Scientist: The target is bacterial large ribosomal subunit protein bL17: MGRKLGRSSAQRNALRRTLITQLIEKERIETTEAKAKFVRADAEKLITLAKRGLSARENEPEATATARAVHARRLIAARLNDPEVVKKLFDTIAPRYDKRAGGYTRILKLGRRLGDAAEMVLLEMVEE

The starting design is an 82-residue minibinder: QREIEVAAALIVIGEYFGDELPEAFDDPRHAEAAKRHIAEAEAGTFTLSDENRATLREVIQDLVDNNDIFAPVFGDTLDLLA

Predicted complex (target, then binder):
Amino acid sequence: MGRKLGRSSAQRNALRRTLITQLIEKERIETTEAKAKFVRADAEKLITLAKRGLSARENEPEATATARAVHARRLIAARLNDPEVVKKLFDTIAPRYDKRAGGYTRILKLGRRLGDAAEMVLLEMVEE
Amino acid sequence: QREIEVAAALIVIGEYFGDELPEAFDDPRHAEAAKRHIAEAEAGTFTLSDENRATLREVIQDLVDNNDIFAPVFGDTLDLLA
Repeated sequence: MGRKLGRSSAQRNALRRTLITQLIEKERIETTEAKAKFVRADAEKLITLAKRGLSARENEPEATATARAVHARRLIAARLNDPEVVKKLFDTIAPRYDKRAGGYTRILKLGRRLGDAAEMVLLEMVEE
Repeated sequence: QREIEVAAALIVIGEYFGDELPEAFDDPRHAEAAKRHIAEAEAGTFTLSDENRATLREVIQDLVDNNDIFAPVFGDTLDLLA
């Protein structure tokens, strides 16, 4: 029996979308260690996808490159809930890491939060 | 034109899911078909035939059904495969 995607998945996807959008927009977020790990993975996938969409325009036939860029942008727009942040990803973030093969983010431990003692971290974009 | 658009969608799917591609699908046969056609698209050998059009429609429909946030992303691709 598979997982019940509608119940858990909808809330988890909304949280992921918000946190990923905030990371790209602010380039640093404070969150729990567990949340930072899954946001990091998703955010780095989107950065790579944007880089490859931009790269296709330089290395592939125009029709193919255009189609890849359109699909990449649509997929990224589905994962981010702010069109301005999508624009920033393509115009600023992806070009910033053009020569970097990965590892666009880092996690810095901040210690445990009072109250629930959750491990808190700073998730931030690395400098080129 | 249809072939280029479908190939581009396949490449983007492969880039996004990577090693997690099998988990994107409910039916493992669709995951295997996706893996094959993504590899063809990446290699530049993908062609769209009447036979694989039907298979790819099922594959993309499974993907959208299991990843509902991608329905608006790949709806145009499903239309091309109709």

Where does it sit?

Colleague: Against a helical face of the target, where L46, L49, H71 and L75 lie among positively charged K45, R52, R68, R74 and R79. The binder's first helix supplies most contacts. All structures and binding changes here are computed predictions, not measurements. Each variant is compared with the template, the best design so far.

Scientist: What about A9→N/V12→I/Y16→W? Binder A9 touches target H71, V12 meets target L49, H71 and A72, and Y16 contacts target L46 and L75 while hydrogen-bonding to R79.

Colleague: A large predicted loss, with no reliable placement of the binder. All the side chains grow, so crowding is plausible, but none can be blamed individually.

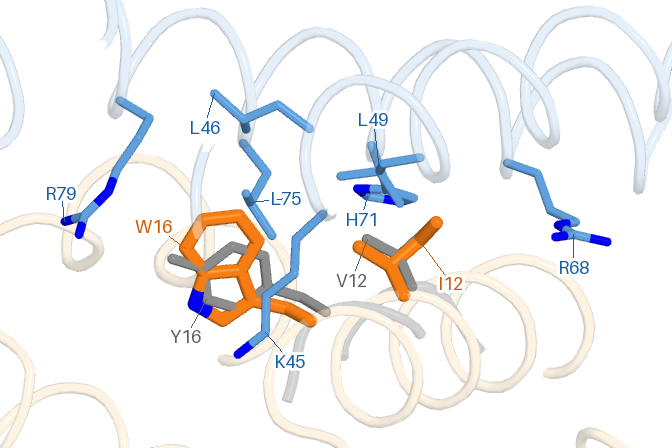
Y16→W and V12→I near target L46, L49, H71 and L75, with old side chains gray, new ones orange and target residues blue. The close-ups each come from a single predicted structure, whose polar contacts are dashed; only those that persist from model to model count as bonds in the text.

Scientist: And E15→K alone? The glutamate lies against target L49 and R52 and forms a salt bridge with R68.

Colleague: It is predicted to impair binding severely, leaving the pose uncertain. Lysine probably replaces attraction to those arginines with repulsion.

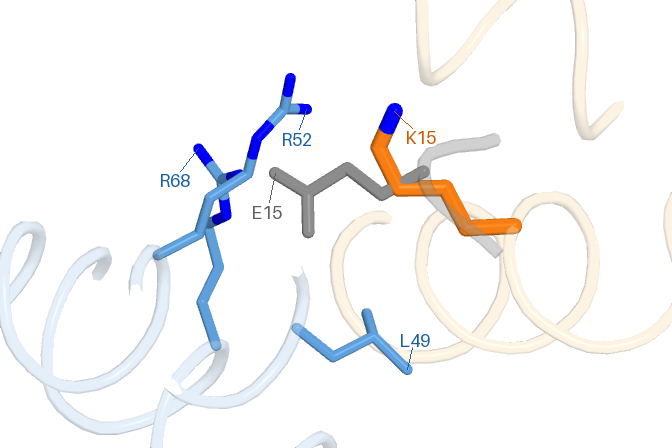
E15→K with target L49, R52 and R68.

Scientist: Consider E5→H/I11→L/E15→G/I69→V. Binder E5 hydrogen-bonds to target H71, I11 and E15 contact target R68, and I69 rests on target R79.

Colleague: The modelled interface deteriorates sharply, and no dependable pose emerges. Glycine removes the salt bridge and tends to destabilize helices, though the other substitutions may contribute.

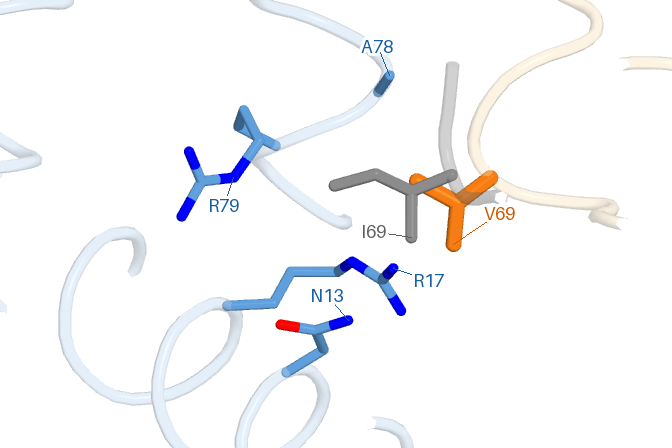
I69→V, overlaid on the template's pose, near target N13 and R79.

Scientist: How about V12→L/D68→K/I69→A/V73→A? Binder V12 sits by target L49 and H71, D68 grazes target N13, I69 meets target R79, and V73 touches target R74 and L75.

Colleague: The predicted loss is large, and the docking is unresolved. The alanines remove nonpolar surface while leucine adds bulk elsewhere; either could matter.

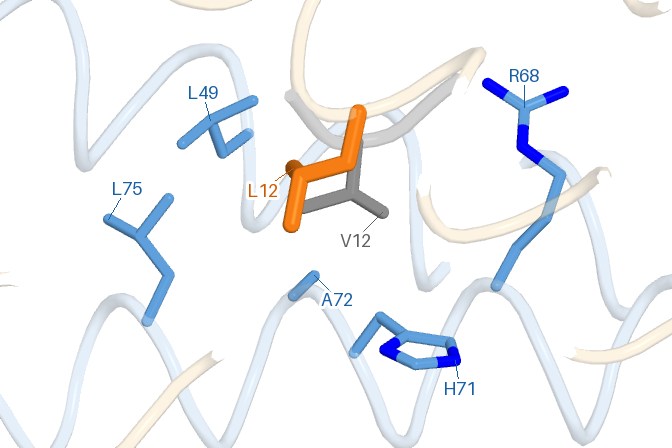
V12→L among target L49, H71 and A72.

Scientist: What does Y16→K do, replacing the ring beside target L46, L75 and R79?

Colleague: It is predicted to impair binding greatly, with no trustworthy pose. Lysine likely suits neither the leucines nor the positive charge nearby.

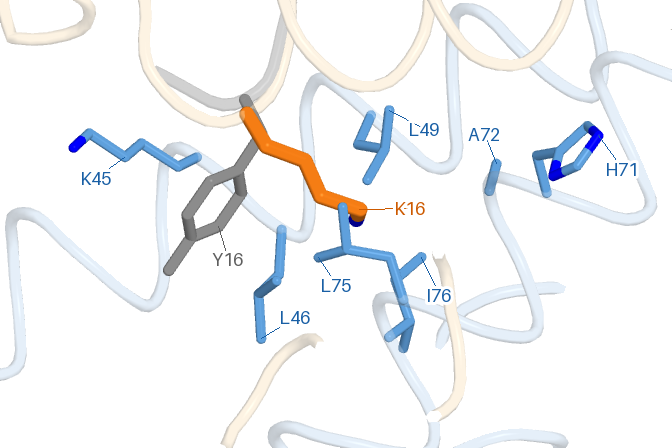
Y16→K, overlaid on the template's pose, near target K45, L46 and L75.

Scientist: And A8→Y, where the alanine nestles against target A67 and R68?

Colleague: The modelled interface deteriorates badly, and the binder's position becomes unclear. A spot that fits a methyl group probably lacks room for a ring.

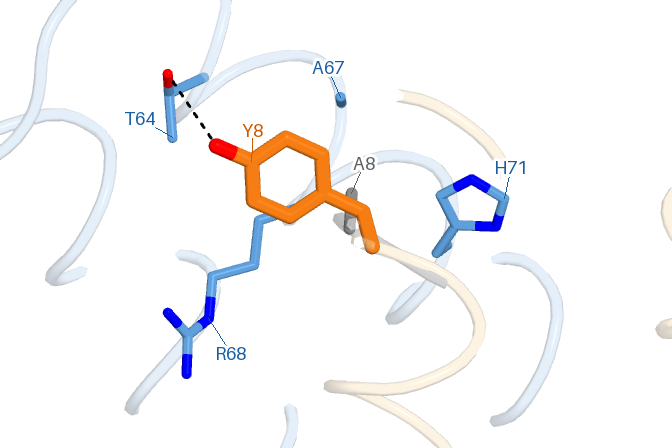
A8→Y beside target A67 and R68.

Scientist: Take A8→M/A9→Q/Y16→W/F17→Q. The binder's alanines face target A67, R68 and H71, Y16 meets the target's L46 and L75, and F17 skims target K45.

Colleague: A large predicted loss, without a settled pose. Longer side chains at the alanine positions may hold the helix off the target, though their effect isn't isolated.

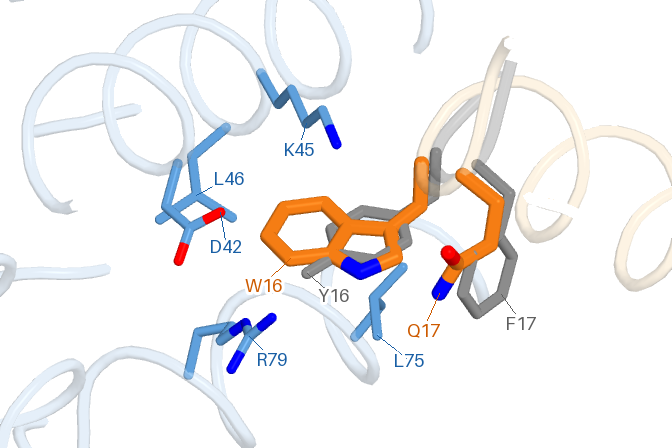
Y16→W and F17→Q near target K45, L46 and L75.

Scientist: What of E15→I/Y16→W/E20→Q/D76→Y? Binder E15, E20 and D76 form salt bridges with target R68, K45 and R74, respectively, and Y16 bonds to target R79.

Colleague: This is predicted to impair binding heavily, and no convincing arrangement appears. Stripping acids from a binder facing a basic surface is a likely cause, with tryptophan another possibility.

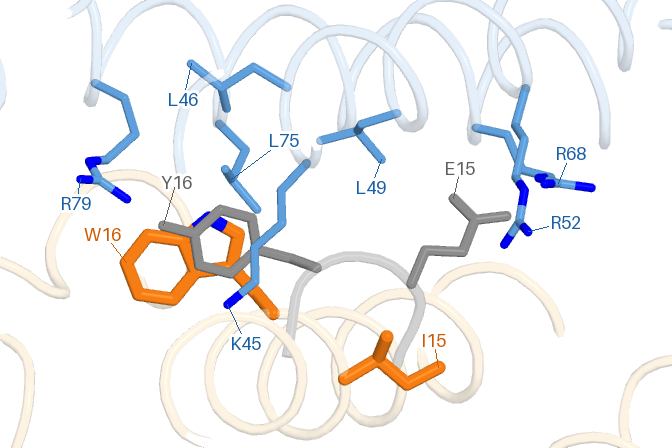
Y16→W and E15→I, overlaid on the template's pose, near target L49, R68 and L75.

Scientist: And A8→D/A9→Y/N66→I/D76→Q? The binder's alanines touch target A67, R68 and H71, D76 pairs with target R74, and N66 has no stable contact.

Colleague: The modelled interface deteriorates markedly, leaving the placement in doubt. Crowding at the alanine positions or loss of the salt bridge could each explain it.

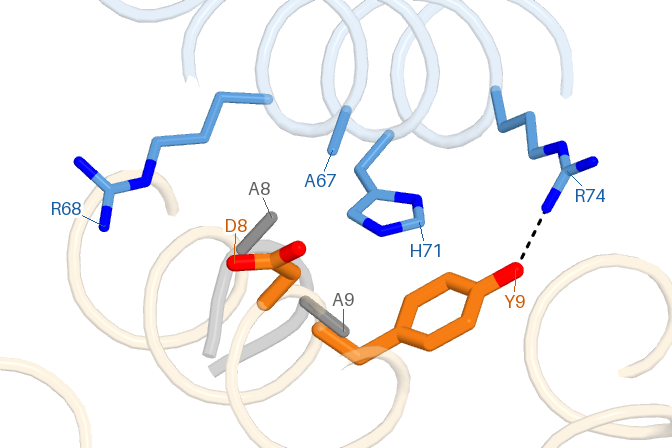
A8→D and A9→Y near target A67, R68 and H71.

Scientist: How does V12→F fare, in the space between target L49, H71 and A72?

Colleague: It brings a large predicted loss and no firm pose. Phenylalanine keeps the position hydrophobic, so size or shape is the probable trouble.

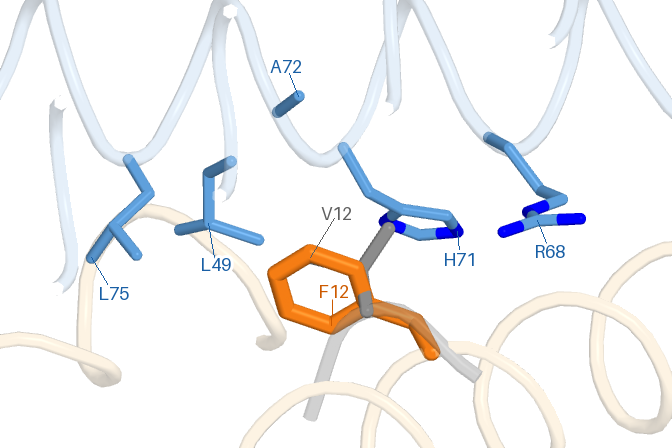
V12→F among target L49, H71 and A72.

Scientist: Consider E15→R/Y16→W/F17→R/N66→W. Binder E15 pairs with target R68, Y16 contacts target L46, L75 and R79, F17 brushes target K45, and N66 has no lasting partner.

Colleague: It is predicted to impair binding severely, with the pose undetermined. Charge reversal at binder position 15 would fit the lysine result, but the accompanying changes blur the cause.

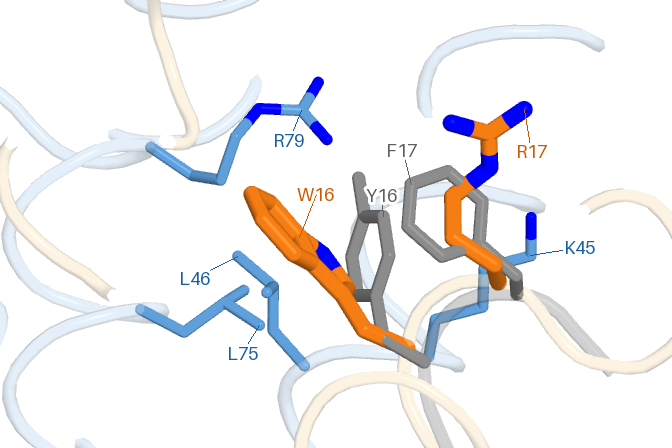
Y16→W and F17→R, overlaid on the template's pose, near target K45, L46 and R79.

Scientist: What about I4→Y/A8→F/F70→V/F74→Q? Binder I4 touches target A63, A8 meets target A67 and R68, F70 covers target L75 and R79, and F74 just reaches that leucine.

Colleague: Here the predicted loss is large, and the binder finds no clear position. A ring at binder position 8 may crowd the target, while removing the phenylalanines may uncover target L75.

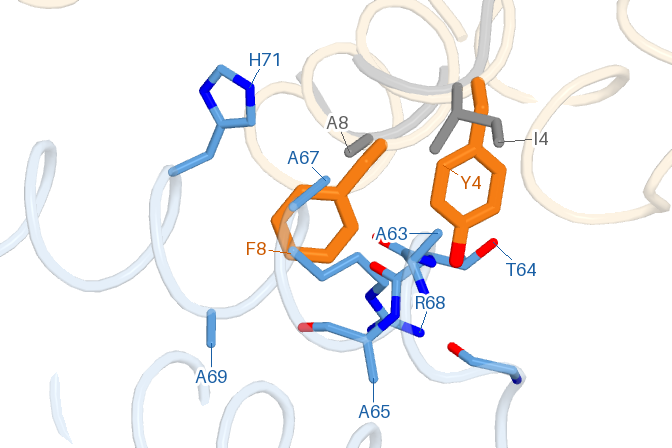
I4→Y and A8→F, overlaid on the template's pose, near target A63, A67 and R68.

Scientist: And E5→R? The glutamate hydrogen-bonds to target H71, including through backbone.

Colleague: It is predicted to improve binding, and becomes the template. The arginine only grazes target A67. Binder V12 and F74 now press against target L75, and F70 against target A78, while Y16 loses its L75 contact and its bond to R79. The binder may settle differently, but the arginine's own contacts don't explain the gain.

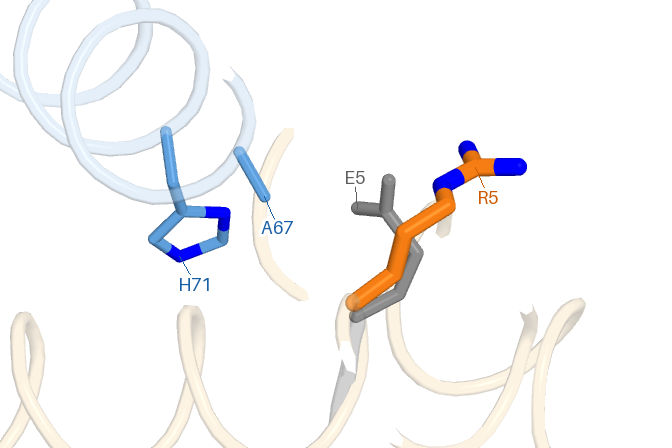
E5→R near target A67 and H71.

Scientist: What happens with E32→R/V73→W/T77→I? Binder V73 contacts target R74 and L75, T77 brushes target H71, and E32 has no steady partner.

Colleague: The modelled interface improves, so all these substitutions carry forward. Binder W73 keeps the valine's contacts and also lies against target H71, hydrogen-bonding to it. I77 still only brushes that histidine, and R32 makes no lasting contact. Tryptophan's broad ring and NH donor plausibly help, though no variant isolates them.

Elsewhere, binder Y16 regains target L75, V12 loses target A72 and L75, and F70 loses target A78. Binder R5 gains a backbone hydrogen bond with target H71 but sits near the like-charged target R74.

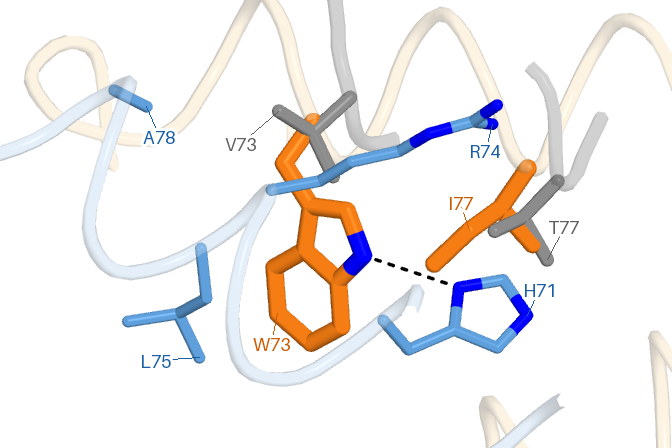
V73→W and T77→I near target H71, R74 and L75.

Scientist: And R5→F/A24→S/F25→L/A43→S? Binder R5 has that bond to target H71 and that proximity to R74; the others have no consistent target contact.

Colleague: A predicted gain, making this the template. Binder F5 keeps the backbone bond and rests against target A67 and V70, while I4 loses a contact with target T64. The other new residues make no stable contact. Trading repulsion for nonpolar packing is a likely reason, although they could contribute indirectly.

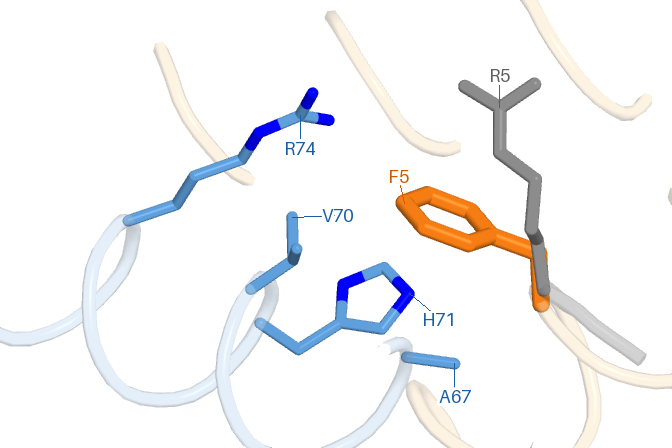
R5→F near target A67, V70, H71 and R74.

Scientist: What does V12→L do by itself? The valine now touches target L49 and H71.

Colleague: The modelled interface deteriorates sharply. Leucine meets target R68 instead, binder E15 loses target L49 and its salt bridge with R68, and binder E20 loses its bridge with target K45. The longer side chain seems to displace the binder, consistent with the other enlargements here.

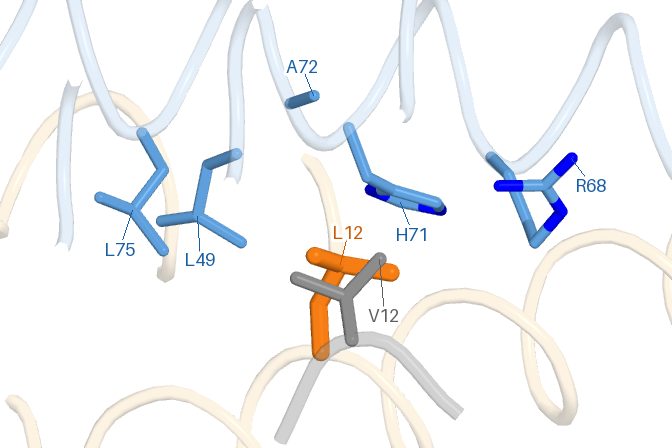
V12→L near target L49, R68 and H71.

Scientist: And Y16→F? The tyrosine now lies against target K45, L46 and L75, with a backbone hydrogen bond to K45.

Colleague: A large predicted loss, with no credible pose. Only the hydroxyl is removed, which suggests that it helps anchor the ring, perhaps through that bond.

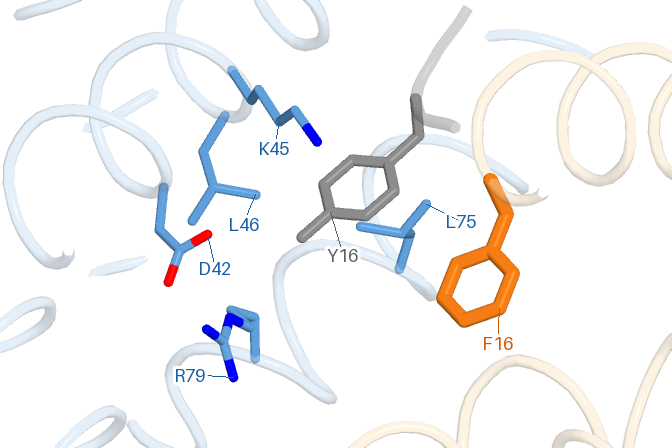
Y16→F, overlaid on the template's pose, near target K45, L46 and L75.

Scientist: Which design is best overall?

Colleague: The one carrying E5→F/A24→S/F25→L/E32→R/A43→S/V73→W/T77→I. It shows a large predicted gain over the start, and its interface is modelled with confidence.

Its sequence is: QREIFVAAALIVIGEYFGDELPESLDDPRHARAAKRHIAEAESGTFTLSDENRATLREVIQDLVDNNDIFAPWFGDILDLLA

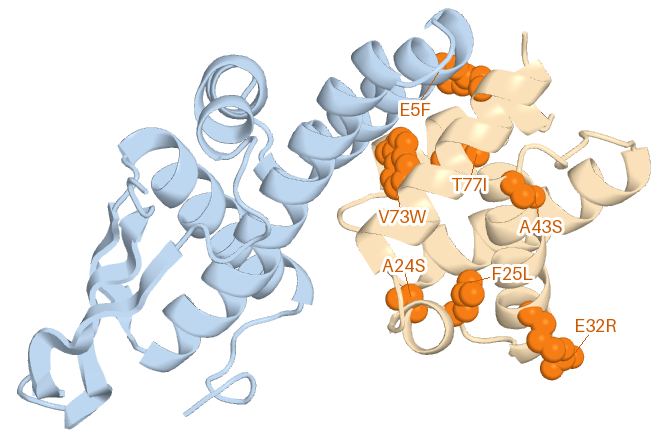
The whole final complex, with the target pale blue, the binder pale orange and side chains that differ from the start as orange spheres.

Scientist: So what does this target want from a binder?

Colleague: The predictions favor a close-fitting first helix: small A8 against target A67 and R68, V12 against target L49 and H71, and Y16, hydroxyl included, against target K45, L46 and L75. They favor acidic E15 opposite target R68. Binder A9 and the salt bridges from E20 and D76 to target K45 and R74 also persist, though these positions change only in combinations.

Around that core, the best design uses aromatic side chains: F5 over target A67 and V70, F70 over target L75 and R79, and W73 over target H71, R74 and L75, none assessed alone. The predictions argue against bulk at binder positions 8 and 12, positive charge at 15, and even a conservative replacement of Y16.